A nanobody against an immunity protein 40 domain from Bacillota

A glutamate projects from a helix that is otherwise rich in lysines, with an isoleucine one turn away and a short strand nearby. This is our site on the target, an immunity protein 40 domain-containing protein from Bacillota. All structures and binding outcomes here are computed predictions, not measurements.

Target sequence: MQDYIVLLGRAGLEYHDKKGIKYFVDSELCMGDEYDEYDYAIYVDSIKRMDSDRNLNNNEKIKIAEKVLFLCKKDGMKPQLFYDK

Starting nanobody, 121 residues: QVQLVESGGALVQPGGSLRLSCAASGFIFNINVYRWYRQAPGKEREWVAGIFIDLNATSYEDSVEGRFTISRDDARNTVYLQMNSLKPEDTAVYYCAAEDRIGGSTYKEYWGQGTQVTVSS

Numbering runs sequentially along each chain and follows no antibody scheme. The glutamate is target Glu66, which starts out salt-bridged to binder Arg35. The binder's CDR2 covers target Ile62 and Tyr83, its CDR3 lies along target Gln80 and Phe82, and its acidic framework residues meet the helix lysines. Each round mutates the best design so far, which we call the template.

Round 1. When Phe52→Met and Ser105→Asn are introduced, the predicted complex is about as tight as before. In CDR2, Met52 keeps the phenylalanine's packing against target Ile62 and Tyr83 but loses Glu66. In CDR3, Ser105 has a backbone hydrogen bond to target Gln80 and rests on Phe82, whereas Asn105 only grazes them. Gains elsewhere, such as binder Tyr37 meeting target Phe70, may compensate. The template stays.

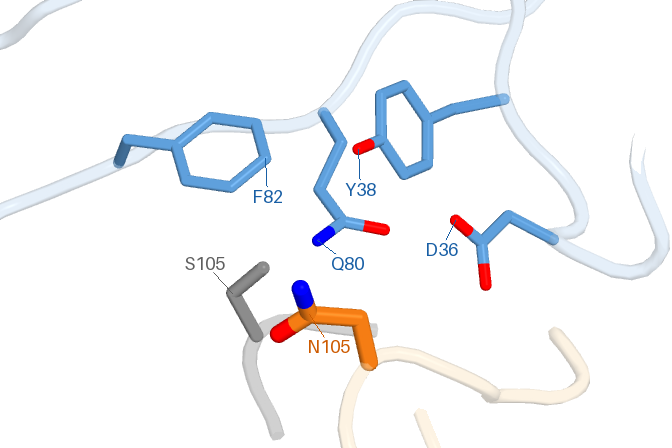
Ser105→Asn, with the old side chain in gray, the new one in orange, and target Asp36, Tyr38, Gln80 and Phe82 in blue. Throughout, dashed lines are the polar contacts of just the one model drawn; a bond that most other predictions lack is treated as absent in the text.

Round 2. Next to the template, the Tyr107→Ser variant is predicted to bind about equally well. This CDR3 residue exchanges packing against target Gln80 for a backbone hydrogen bond to it. The trade seems even, and Tyr107 remains.

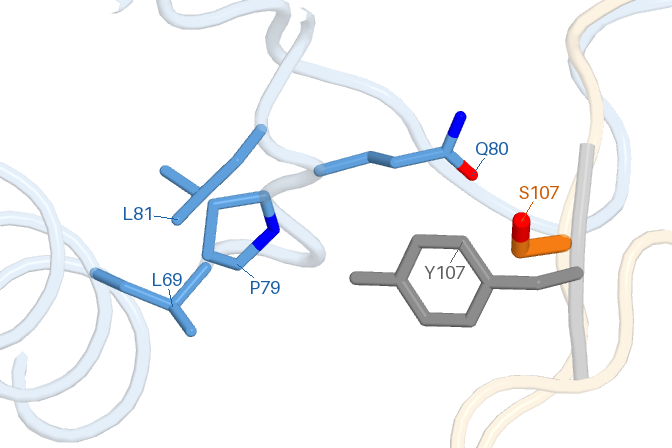
Tyr107→Ser beside target Leu69, Pro79, Gln80 and Leu81.

Round 3. Our model suggests that Arg35→Lys hardly affects recognition of the target. Lysine preserves the salt bridge from CDR1 to target Glu66, although the arginine's packing there is lost, along with some contacts elsewhere. A positive charge within reach of the carboxylate may be the main requirement. We keep Arg35.

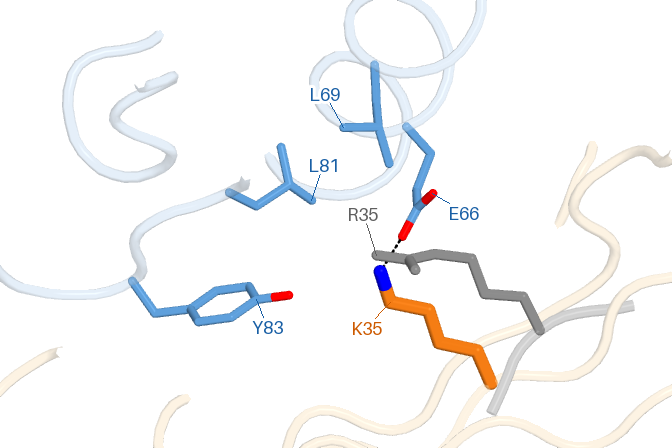
Arg35→Lys with target Glu66, Leu69, Leu81 and Tyr83.

Round 4. With Ile102→Gly and Lys108→Tyr in CDR3, the modelled complex is weaker. In the template, Ile102 has no steady partner and Lys108 just brushes target Glu37. The variant cannot be placed reliably. Glycine might loosen the loop, or the lysine's charge might be missed, but we cannot separate the two, and neither mutation is kept.

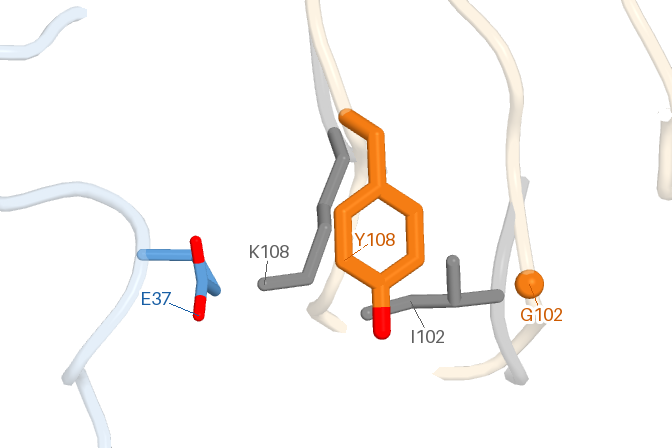
Lys108→Tyr and Ile102→Gly, shown with target Glu37.

Round 5. Compared with the template, the Phe52→His variant is predicted to bind better. Histidine still sits against target Ile62, and it hydrogen-bonds to Glu66 and Tyr83, where phenylalanine only packs. A ring with polar atoms plausibly suits a patch that combines a greasy side chain, a carboxylate and a hydroxyl. Binder Tyr37 also settles onto target Phe70. This becomes the template.

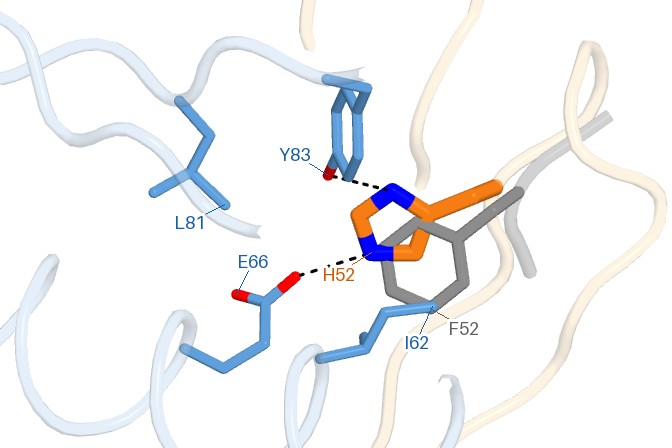
Phe52→His among target Ile62, Glu66, Leu81 and Tyr83.

Round 6. Our model suggests that Ser105→Arg severely hinders recognition. Ser105 makes a backbone hydrogen bond to target Gln80, while the variant has no dependable pose to inspect. The much longer side chain may be hard to accommodate as this particular template sits on the target. The mutation is dropped.

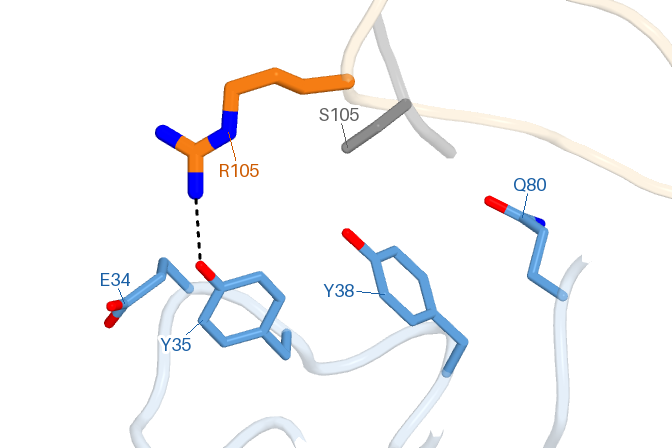
Ser105→Arg near target Glu34, Tyr35, Tyr38 and Gln80.

Round 7. When Tyr107→Val is introduced, the predicted complex is far weaker. Tyrosine lies against target Gln80, and with valine the binder's placement becomes uncertain. Size alone is an unlikely explanation, since serine is tolerated in the starting design. Perhaps valine supplies neither the ring's broad surface nor the backbone bond seen with serine. Tyr107 stays.

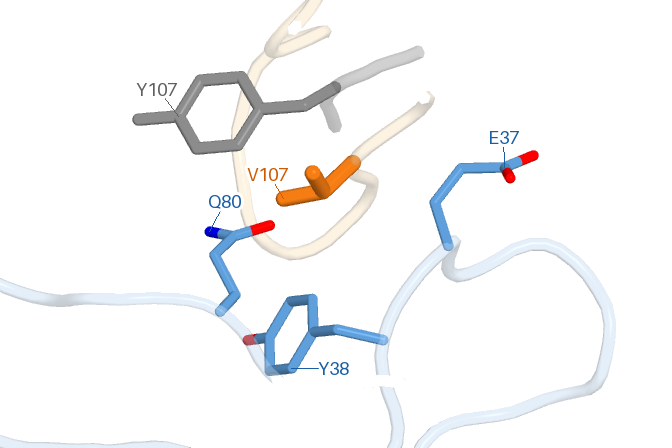
Tyr107→Val laid onto the earlier design's pose, with target Glu37, Tyr38 and Gln80.

Round 8. Next to the template, the variant carrying His52→Tyr and Ser105→Arg is predicted to bind better. Tyr52 packs against target Ile62, Glu66 and Tyr83, retaining histidine's hydrogen bond to Glu66 but not the one to Tyr83. Arg105 gives up the backbone bond to target Gln80, hydrogen-bonds to Tyr43 and lies on Phe82. The pose shifts, bringing binder Val33 onto target Tyr83 and releasing some framework contacts with target Phe70 and Lys67. Only position 52 distinguishes this variant from that of round 6, so the tyrosine appears to make Arg105 acceptable, possibly through that shift. Both mutations enter the template.

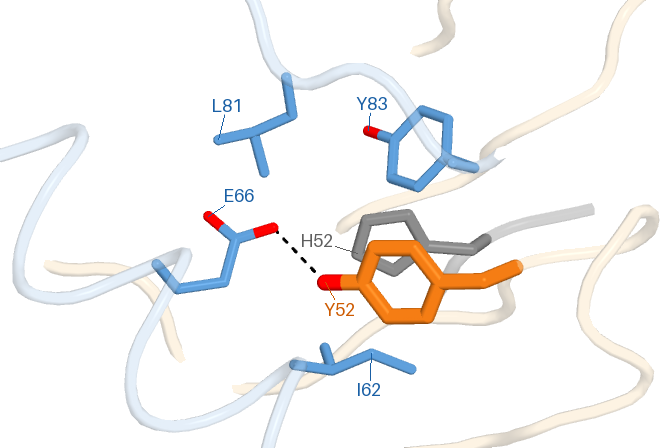
His52→Tyr among target Ile62, Glu66, Leu81 and Tyr83.

Round 9. Our model suggests that Tyr34→Met enhances recognition. Neither side chain at this CDR1 position makes steady contact with the target, so direct contacts do not explain the gain. Binder Tyr107 now also reaches target Phe82, which may reflect an indirect adjustment of the loops. Met34 is carried forward.

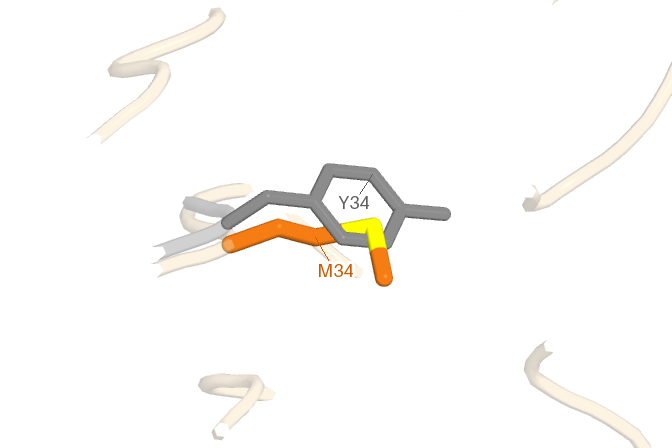
Tyr34→Met, with no target residue close enough to be drawn.

Round 10. When Tyr52→His is introduced, the computed complex is far weaker. Tyr52's contacts with target Ile62, Glu66 and Tyr83 give way to no reliable pose at all. Histidine helps alongside Ser105 in round 5, yet fares badly alongside Arg105 both here and in round 6, so the two binder positions appear coupled. Tyr52 stays.

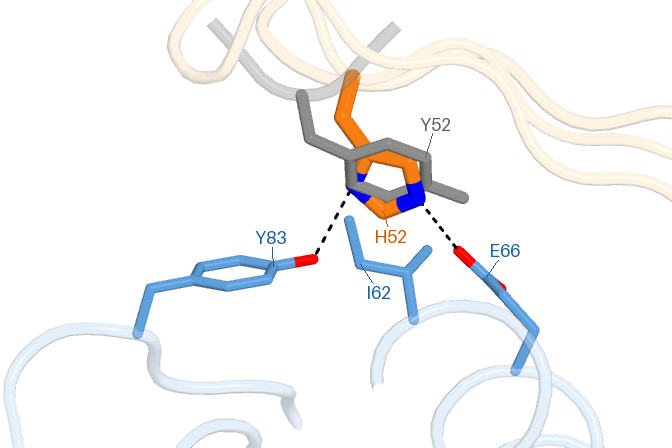
Tyr52→His with target Ile62, Glu66 and Tyr83.

Round 11. Against the template, the Leu55→Lys variant is expected to bind much worse. In CDR2, Leu55 covers target Ile62 and Tyr83. Lysine keeps the Tyr83 contact and gains a salt bridge to target Asp45, but leaves Ile62. Some framework contacts return, while the bonds from binder Ser59 to target Asn59 and from binder Lys108 to target Glu37 disappear. The new charge pair probably cannot repay these losses, and we keep leucine.

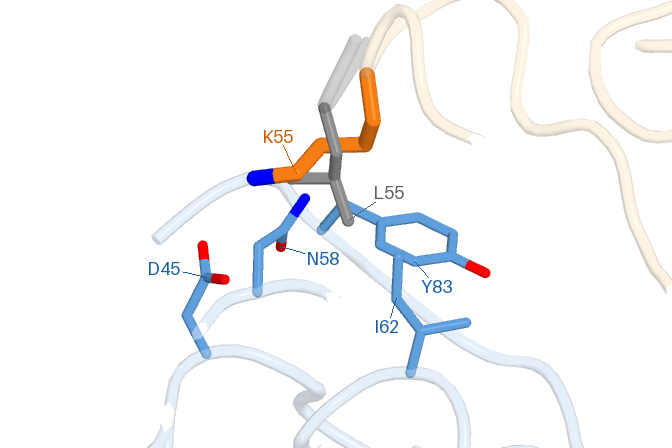
Leu55→Lys beside target Asp45, Asn58, Ile62 and Tyr83.

Round 12. Our model suggests that Arg35→Asn greatly hinders recognition. Arginine both rests against target Glu66 and pairs with its charge, whereas the asparagine variant finds no convincing position. Given that lysine is tolerated in round 3, asparagine most likely lacks the necessary reach and charge. Arg35 remains.

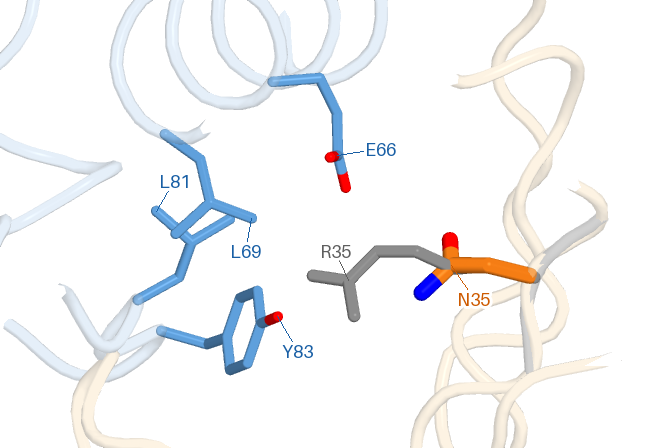
Arg35→Asn laid onto the earlier design's pose, with target Glu66, Leu69, Leu81 and Tyr83.

Round 13. When Tyr107→Val is introduced into the present template, the predicted complex is weaker. Tyrosine spans target Gln80 and Phe82, but valine reaches only Gln80. Polar contacts rearrange elsewhere, and binder Glu99 loses its hydrogen bond to target Gln80. The ring's breadth seems useful in this pose, and it is retained.

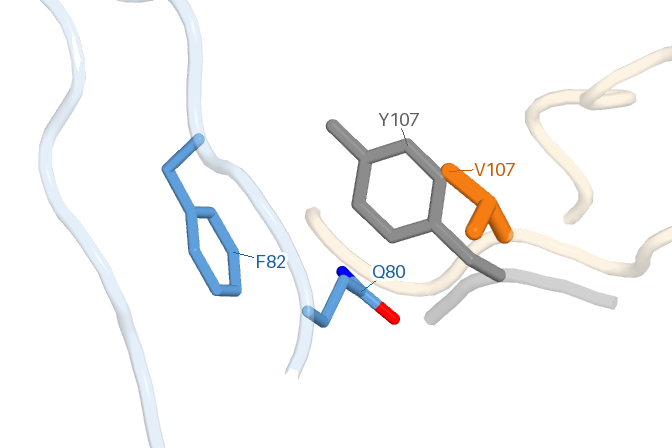
Tyr107→Val beside target Gln80 and Phe82.

Round 14. Next to the template, the Arg105→Tyr variant is predicted to bind far worse. Tyrosine still lies on target Phe82, but the hydrogen bond to target Tyr43 and the backbone bond to target Tyr38 are gone. Packing alone apparently does not suffice here, and arginine's long chain with donors at its tip may fit better. Arg105 stays.

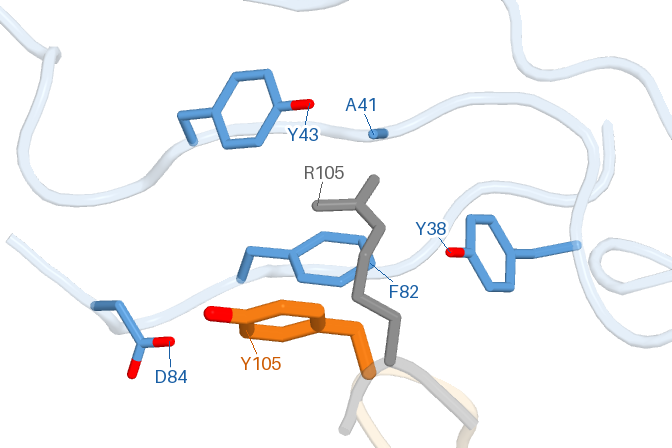
Arg105→Tyr with target Tyr38, Ala41, Tyr43, Phe82 and Asp84.

Round 15. Our model suggests that Tyr107→Arg hinders recognition. Like valine, arginine keeps the contact with target Gln80 and loses Phe82. Length therefore seems a poor substitute for an aromatic ring, and the template is unchanged.

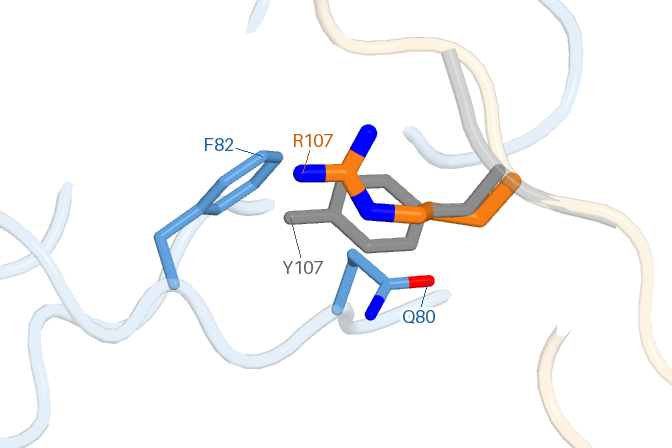
Tyr107→Arg beside target Gln80 and Phe82.

Round 16. With Thr58→Phe and Ser59→Lys in CDR2, the modelled complex is much weaker. Binder Thr58 only skims target Asn59, while binder Ser59 hydrogen-bonds to that residue's backbone and side chain and touches target Ile62. The variant gives no trustworthy pose. Larger side chains may crowd this close approach to the helix, though neither mutation can be blamed individually. Both are discarded.

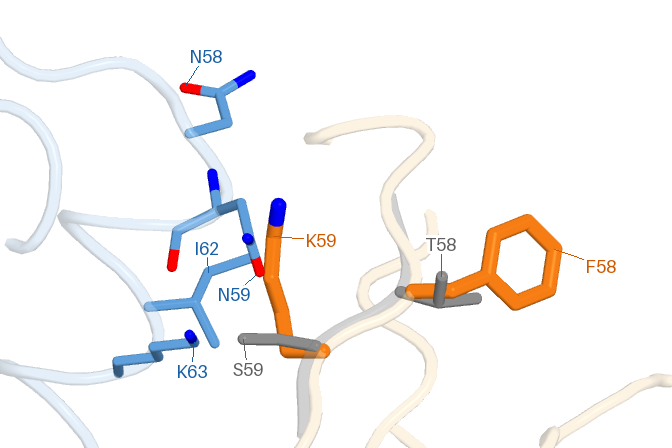
Ser59→Lys and Thr58→Phe laid onto the earlier design's pose, with target Asn58, Asn59, Ile62 and Lys63.

Round 17. Compared with the template, the Tyr107→Glu variant is expected to bind far worse. Glutamate holds neither target Gln80 nor Phe82 and finds no other steady partner, and binder Glu99 also lets go of target Gln80. A carboxylate is a poor packing surface, and losing both contacts may explain why it costs more than valine or arginine on this template. We keep tyrosine.

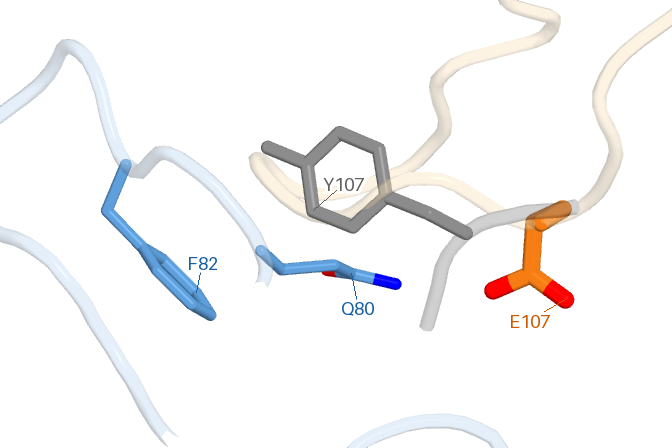
Tyr107→Glu with target Gln80 and Phe82.

Round 18. Our model suggests that Glu99→Met hinders recognition. This CDR3 glutamate hydrogen-bonds to target Gln80, which methionine scarcely touches. A thioether is a much poorer acceptor than a carboxylate, so the missing bond is the likely cost. Glu99 stays.

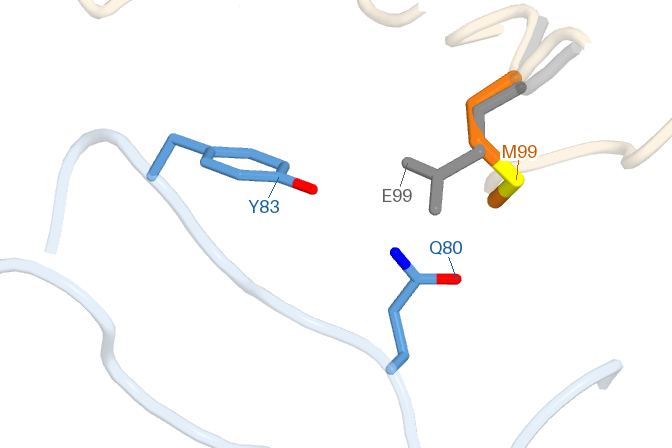
Glu99→Met near target Gln80 and Tyr83.

Round 19. When Gly103→Ser is introduced, predicted binding is essentially no different. Neither residue makes a lasting contact with the target, and this part of CDR3 seems to have room for a small side chain. The template keeps glycine.

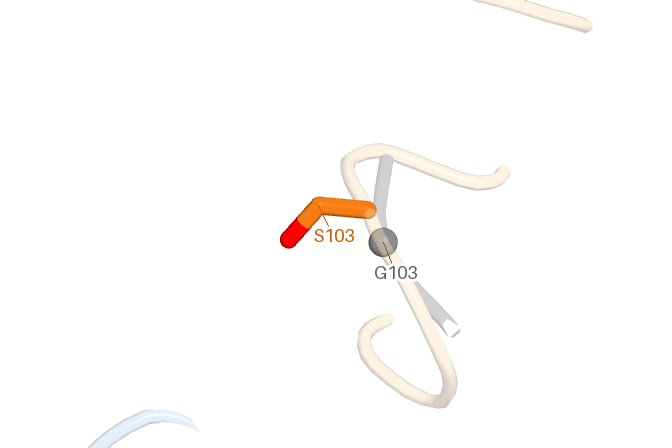
Gly103→Ser, with no target residue near enough to be shown.

The best design overall is the template from round 9, which differs from the start by Tyr34→Met, Phe52→Tyr and Ser105→Arg. It is predicted to bind far better than the starting nanobody, although confidence in its modelled interface is only moderate.

Final sequence: QVQLVESGGALVQPGGSLRLSCAASGFIFNINVMRWYRQAPGKEREWVAGIYIDLNATSYEDSVEGRFTISRDDARNTVYLQMNSLKPEDTAVYYCAAEDRIGGRTYKEYWGQGTQVTVSS

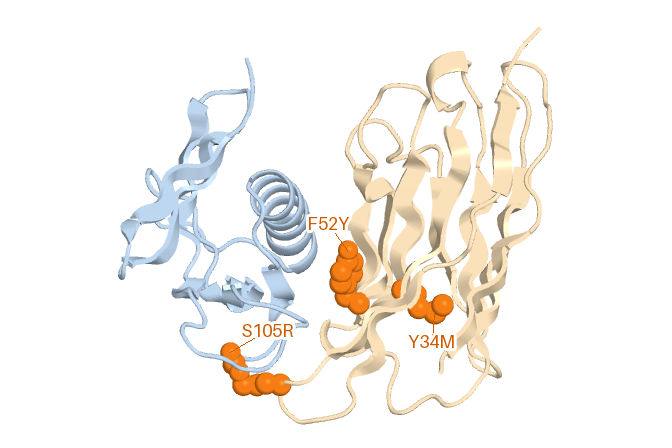
The whole final complex, with the target in pale blue, the binder in pale orange, and binder Met34, Tyr52 and Arg105 as orange spheres.

On the helix, the predictions favor a long, positive side chain at binder position 35 to pair with target Glu66. They favor a hydrogen-bonding ring at binder 52 and a hydrophobic residue such as leucine at 55, together covering target Ile62 and Tyr83. A small polar residue at binder 59 appears to suit target Asn59, though it is never tested alone. Around these, binder Trp47 lies against target Glu66, and binder Glu44, Asp62 and Glu65 pair with the helix lysines, all untested by mutation.

Along the strands, the predictions favor an acceptor at binder 99 for target Gln80, an aromatic ring at binder 107 spanning target Gln80 and Phe82, and arginine at binder 105 reaching target Tyr43 and Phe82, provided binder 52 is tyrosine. Methionine at binder 34 is favored too, apparently indirectly.

In the binder, the predictions argue against combining His52 with Arg105, placing a short neutral residue at 35, or trading Leu55's packing for a salt bridge. They also disfavor giving up the hydrogen bonds at 99 and 105, and replacing the ring at 107 with valine or a charged side chain.